Researcher: The target is the lipoprotein-releasing system ATP-binding protein LolD: MSKIVLESKNIFKHFDDGKSKVEVIKGLSLQVNAGEFVSIVGSSGSGKSTLLHVLGGLEQPSQGQVFLQGQRFDNLGEAERGYKRNQYLGFVYQFHHLLPEFSALENVAMPLMLRRESNFKDVKKQAEYLLDRVGLSHRMDHKPGELSGGERQRVALARALVTKPAVVLADEPTGNLDRKTALNIFELLTDLKKELNMAMLIVTHDEQLAQSADSILHMQDGIWVGEHV

The starting design is a 78-residue minibinder: DEEIRKTVLERLSRLLEEAKDNKPDRKAIEELLEVAEKGGLESLKEKLIEIITENKSISEKIRWRLFGALYFLQEQQF

Predicted complex (target, then binder):
Amino acid sequence: MSKIVLESKNIFKHFDDGKSKVEVIKGLSLQVNAGEFVSIVGSSGSGKSTLLHVLGGLEQPSQGQVFLQGQRFDNLGEAERGYKRNQYLGFVYQFHHLLPEFSALENVAMPLMLRRESNFKDVKKQAEYLLDRVGLSHRMDHKPGELSGGERQRVALARALVTKPAVVLADEPTGNLDRKTALNIFELLTDLKKELNMAMLIVTHDEQLAQSADSILHMQDGIWVGEHV
Amino acid sequence: DEEIRKTVLERLSRLLEEAKDNKPDRKAIEELLEVAEKGGLESLKEKLIEIITENKSISEKIRWRLFGALYFLQEQQF
């Protein structure tokens, strides 16, 4: 664990609700090393999803700094931030957010289509490879409505990995699945993380899944709780 | 938000330049620019889906680039 691939320093995030600030994140720092699995455990309303969005460059912090691959990330304009996000980060969400009008193959390929220099043949090959790795080589032309919940989440996982990210950010990646399917998807995610030598940051309320992480951080009401803070 | 709309407008403007003299490509992108300037991001997303799935006249290159724009908008809803 020699290199930090994602880091936050003293992050605050608030939202203005017309009368006062609603503080969601209240001075959080964390580090994710190359190849490391970090989990953040917290209840609904703890701010963990907001933190993931800030770390992923989808929300700007109100104060503090985010570094991606050793470079300041939070202060970039949207175009460059979007480029860095696309290059280094993969995202997995509880609600898969697959576009129902497009096939599994098309959904997996989309992150590569964001790139100006993408080559269609190479994009298709990479998307097909990931779908095969998640056990869906026979479902590539199917649309999400023709897939089970577990199959849809496997497509979303392939989509997150298609760009060969340095870090996967996952927000309750199995939270909308029955227990058996959730364990299967989680096992697949951890196997792929090891195989592809990626770091992973998972936010979850599931203490049991969090225990498999290399580092565990507990978040409550926008702060770290327990020994960490 | 306003930064997201500005970014999409910039991407679409570059695509218009890439379309060169291809009249169907230019028309589709101009429709998207109008929606981006006058409507909300959800209307823009819906129009992108419509064009990508239903417009048979645009070039494959531009259709593919519009997929990228659609993913950018989808990413914001994660």

Where does it sit?

Modeller: The structures and binding effects here all come from prediction, with no laboratory measurement behind them. The binder's fourth helix lays Trp64, Phe67, Leu70 and Tyr71 across a largely hydrophobic target surface that includes Phe102, Met110, Pro111, Met113 and Phe120. From the third helix, binder Ile49, Ile52 and Thr53 gather around target Phe102. Further along the site, binder Glu75 pairs with target Arg85.

Researcher: Is binding diminished in the Y71R variant?

Modeller: Yes, it is predicted to be greatly diminished. Binder Tyr71 rests against target Met110 and Pro111, but with arginine there the binder cannot be placed reliably. A charged, flexible side chain probably suits this nonpolar patch poorly.

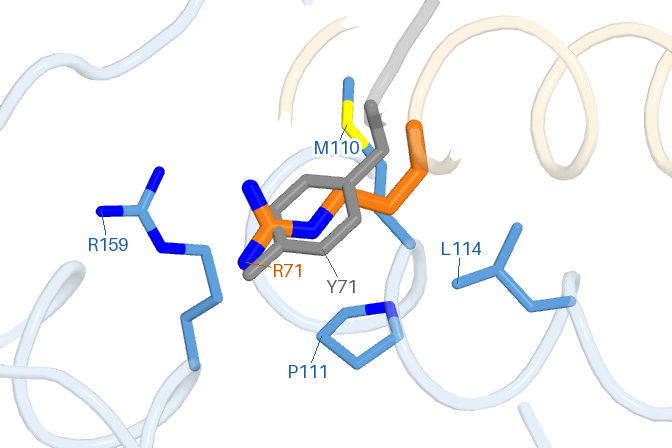
Y71R beside target Met110, Pro111, Leu114 and Arg159, with the old side chain gray, the new one orange and target residues blue. Here and below, any dashes link polar atoms that lie close in one sampled model; the discussion ignores those that don't recur across predictions.

Researcher: I'm deciding whether to order I49M. Does it bind better or worse than the running best?

Modeller: Worse; predicted binding drops sharply. Binder Ile49 touches target Glu101 and Phe102, whereas methionine keeps only Glu101. Binder Gln74 also loses its hydrogen bond to the backbone of target His97. Isoleucine's compact, branched shape may matter more than hydrophobicity alone.

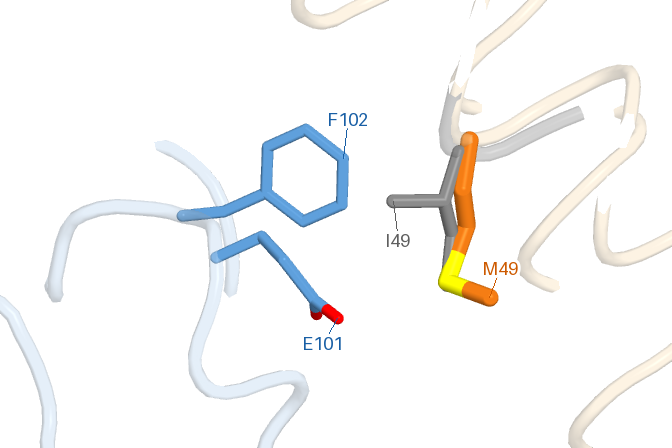
I49M beside target Glu101 and Phe102.

Researcher: Is the F78R variant a stronger binder?

Modeller: No, it is modelled as much weaker. At the binder's C-terminus, both side chains lie against target Tyr93 and His97, so the contacts don't explain the drop. Those target rings may prefer a neutral aromatic neighbour.

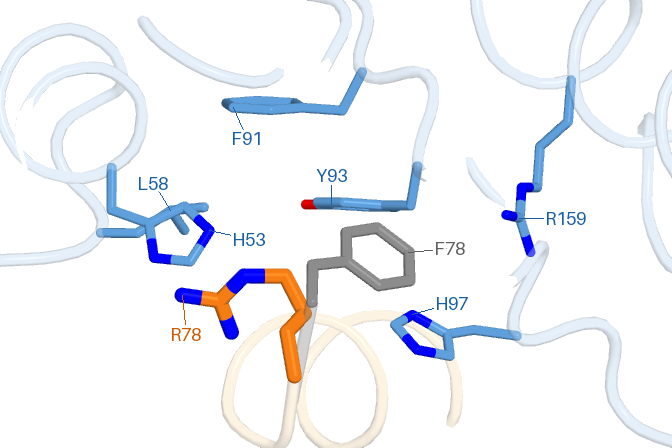
F78R among target Phe91, Tyr93, His97 and Arg159.

Researcher: How does Y71W stack up against the running best?

Modeller: Ahead of it on predicted binding, so it becomes the running best. Tryptophan keeps tyrosine's contacts with target Met110 and Pro111 and also reaches Leu114 and Arg159. Its larger ring system plausibly covers more of the patch.

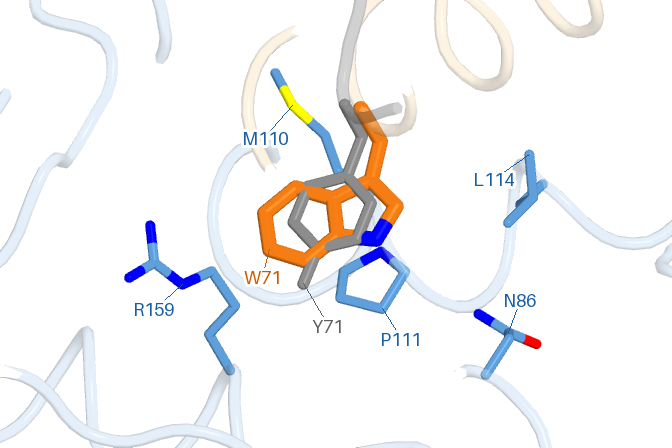
Y71W with target Met110, Pro111, Leu114 and Arg159.

Researcher: With Trp71 in place, does Q76N give the target a stronger partner?

Modeller: No, about an equivalent one by prediction, and the change isn't kept. Gln76, on the binder's fourth helix, only grazes target Glu78 and Arg85. Asparagine brushes those and Leu58, so neither amide seems to contribute much.

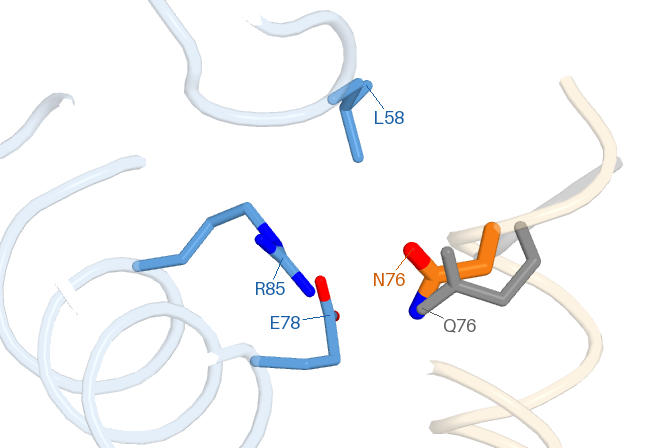
Q76N near target Leu58, Glu78 and Arg85.

Researcher: Is I49Y predicted to be the better binder here?

Modeller: No, predicted far worse. Tyrosine meets target Glu101 and Phe102 just as isoleucine does, so the contacts alone give no reason. Taken with methionine, it suggests that this position depends on isoleucine's size and shape.

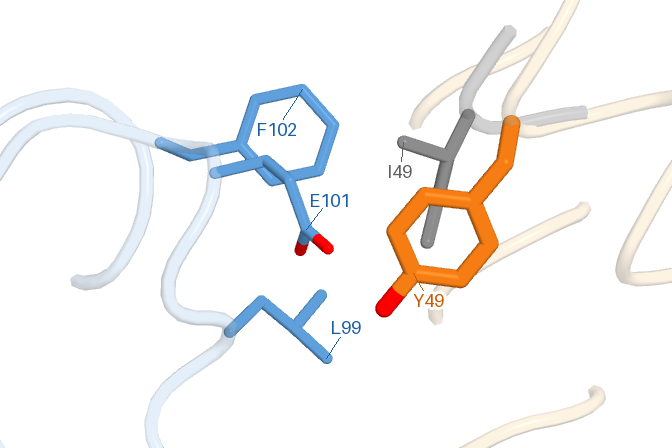
I49Y beside target Leu99, Glu101 and Phe102.

Researcher: Does E75Y diminish binding?

Modeller: Yes, computed binding falls steeply. Binder Glu75 forms a salt bridge with target Arg85. Tyrosine hydrogen-bonds to that arginine and leans on it and target Phe91, but the charge pairing is gone, and binder Phe72 parts from target Glu78. The new contacts apparently cannot make up for those losses.

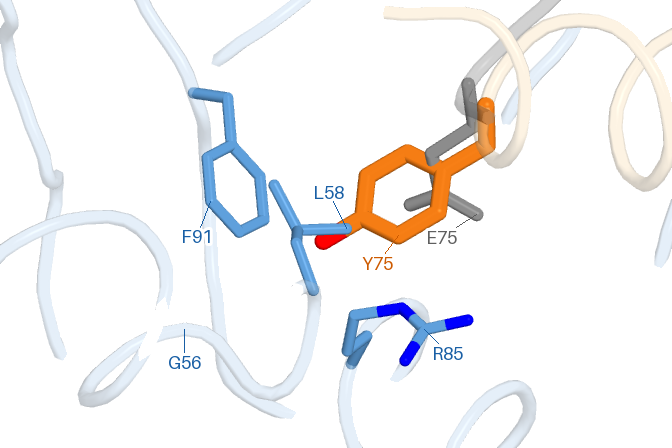
E75Y with target Leu58, Arg85 and Phe91.

Researcher: Suppose I order W71Q. Does it bind better or worse than the running best?

Modeller: Much worse, according to the prediction. Binder Trp71 spans target Met110, Pro111, Leu114 and Arg159, while the glutamine variant has no dependable placement on the target. Like the arginine result, this points to a need for a broad aromatic face.

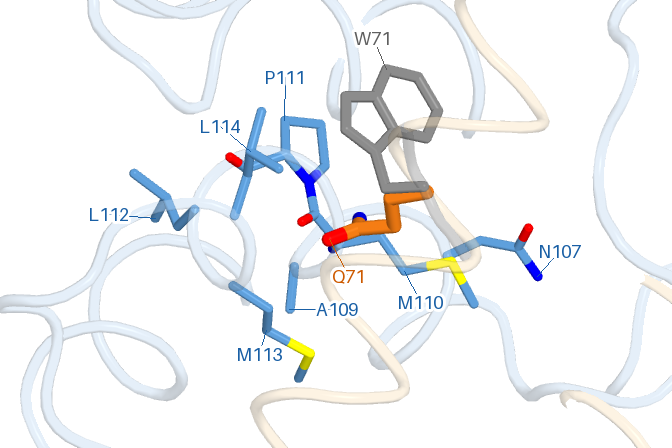
W71Q laid onto the earlier design's pose, near target Met110, Pro111, Met113 and Leu114.

Researcher: Is the L70Q variant a stronger binder?

Modeller: No, it is expected to be far weaker. Binder Leu70 nestles against target Leu99 and Phe102, and with glutamine the arrangement of the complex becomes uncertain. Burying an amide between those nonpolar groups would likely cost it hydrogen bonds to water with nothing in return.

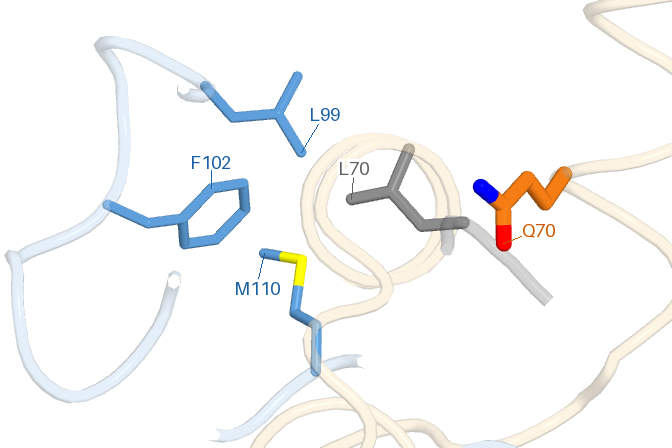
L70Q superimposed on the earlier design's pose, with target Leu99, Phe102 and Met110.

Researcher: How does R11K compare with the running best?

Modeller: Roughly level in modelled binding, so Arg11 stays. In the running best, this residue on the binder's first helix only skims target Leu114, and lysine does the same. Keeping the positive charge at so light a contact seems to disturb little.

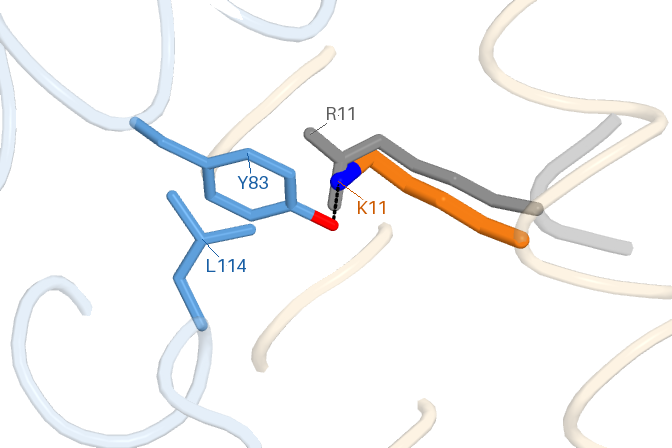
R11K near target Tyr83 and Leu114.

Researcher: Does I52A give the target a stronger partner than the running best?

Modeller: Yes, a stronger one by prediction, and Ala52 joins Trp71 in the running best. Like isoleucine, alanine touches target Phe102. Elsewhere, binder Glu60 gains contact with target Phe120, and binder Trp64 with target Ala109 and Lys124, while binder Leu70 leaves target Leu99. Trimming the third helix's side chain may let the fourth helix settle more favorably.

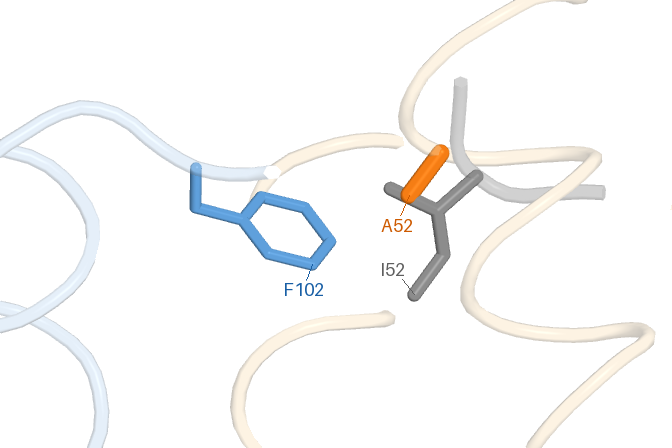
I52A beside target Phe102.

Researcher: Is E60L predicted to improve on that design?

Modeller: No, it is predicted to bind far worse. Both side chains, early in the binder's fourth helix, touch target Phe120. However, binder Glu3 loses its contacts with target Gly77 and Glu78, including a hydrogen bond to the latter's backbone. Binder Lys38 and Phe72 pick up target Ala79, with Phe72 also reaching target Gly82. The local contact doesn't account for the drop, though the wider shift might.

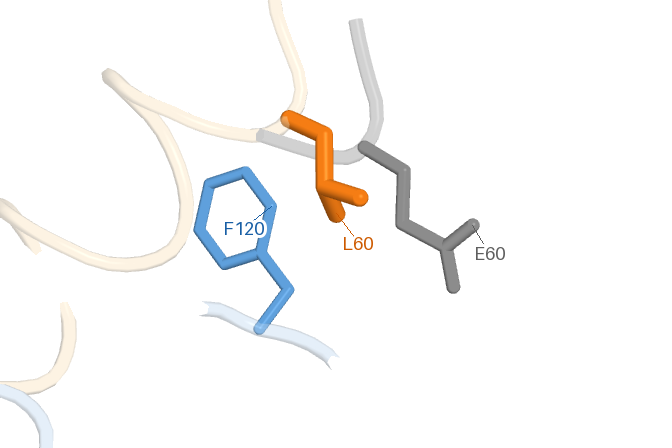
E60L beside target Phe120.

Researcher: Is binding diminished in the F67A variant?

Modeller: Yes, severely, in the prediction. Binder Phe67 sits among target Phe102, Glu106, Met110 and Met113, and alanine retains only Phe102 and Met110. Binder Ile49 also loses target Phe102, and binder Arg65 loses a hydrogen bond to the backbone of target Arg116. Binder Arg63 and Trp64 find new contacts, but these probably cannot replace a ring filling the middle of the interface.

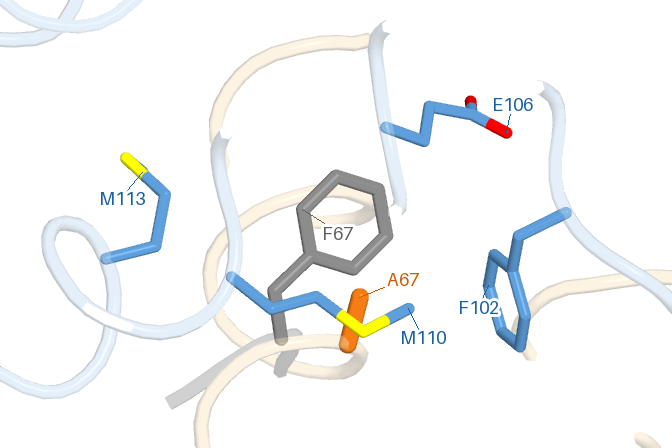
F67A among target Phe102, Glu106, Met110 and Met113.

Researcher: I'm considering an order for G68A. Better or worse than the running best?

Modeller: Worse; expected binding drops a long way. Gly68, on the binder's fourth helix, makes only glancing contact with target Met110, Met113 and Leu114, while alanine presses on the latter two. Even a methyl group may hold the helix away from the surface, so added contact need not help.

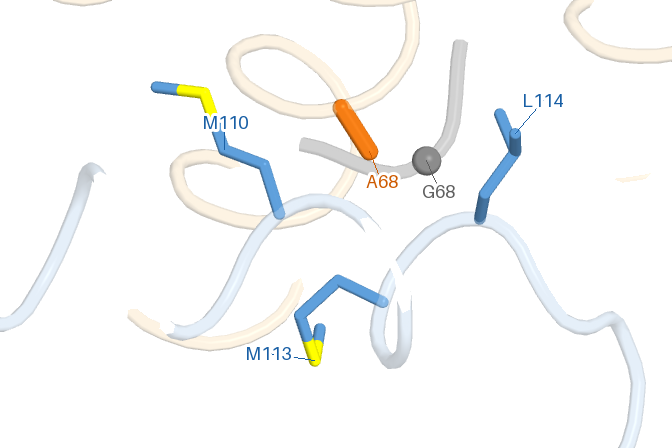
G68A facing target Met110, Met113 and Leu114.

Researcher: Is the A52W variant a stronger binder?

Modeller: No, it is computed to be much weaker. Tryptophan keeps alanine's contact with target Phe102 and adds Glu106. Binder Glu18 gains a salt bridge to target Arg116, and binder Leu70 regains target Leu99. Yet binder Glu3, Thr53 and Glu60 lose target Gly77, Phe102 and Phe120, respectively. With alanine also ahead of isoleucine, bulk here appears to hinder how the binder seats.

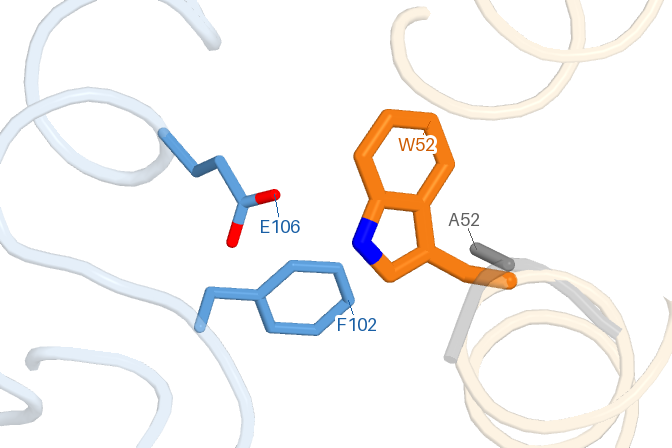
A52W beside target Phe102 and Glu106.

Researcher: Which design comes out best overall?

Modeller: The one carrying Y71W and I52A, which has a confidently modelled interface and is predicted to bind far better than the start: DEEIRKTVLERLSRLLEEAKDNKPDRKAIEELLEVAEKGGLESLKEKLIEIATENKSISEKIRWRLFGALWFLQEQQF

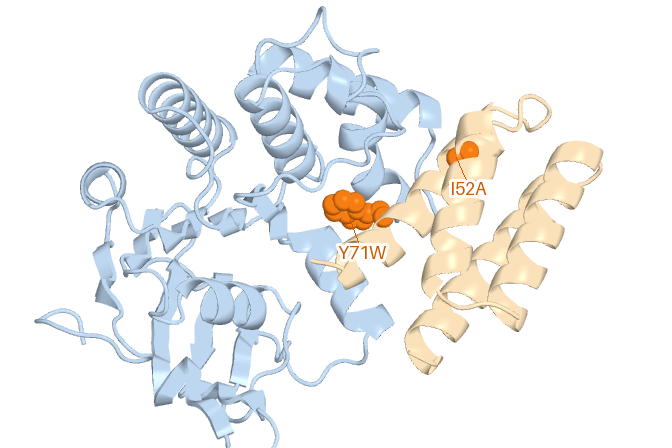
The whole final complex, with the target pale blue, the binder pale orange and the Y71W and I52A side chains as orange spheres.

Researcher: What does this target want from a binder?

Modeller: The predictions favor a closely fitted hydrophobic face on the binder's fourth helix. That means a large aromatic at 71, preferably tryptophan, over target Met110 and Pro111, with binder Phe67 filling the centre and Leu70 staying nonpolar. Binder Trp64 also packs widely, though no variant tests it. Toward the edges, they favor binder Glu75 opposite target Arg85, binder Phe78 against target Tyr93 and His97, and glutamate over leucine at binder position 60.

They also favor leaving room, with glycine at binder position 68, alanine at 52 and branched isoleucine at 49. The things to avoid are extra bulk or length at those positions, charged or amide side chains in place of the hydrophobic anchors, and loss of the central ring or the salt bridge to target Arg85.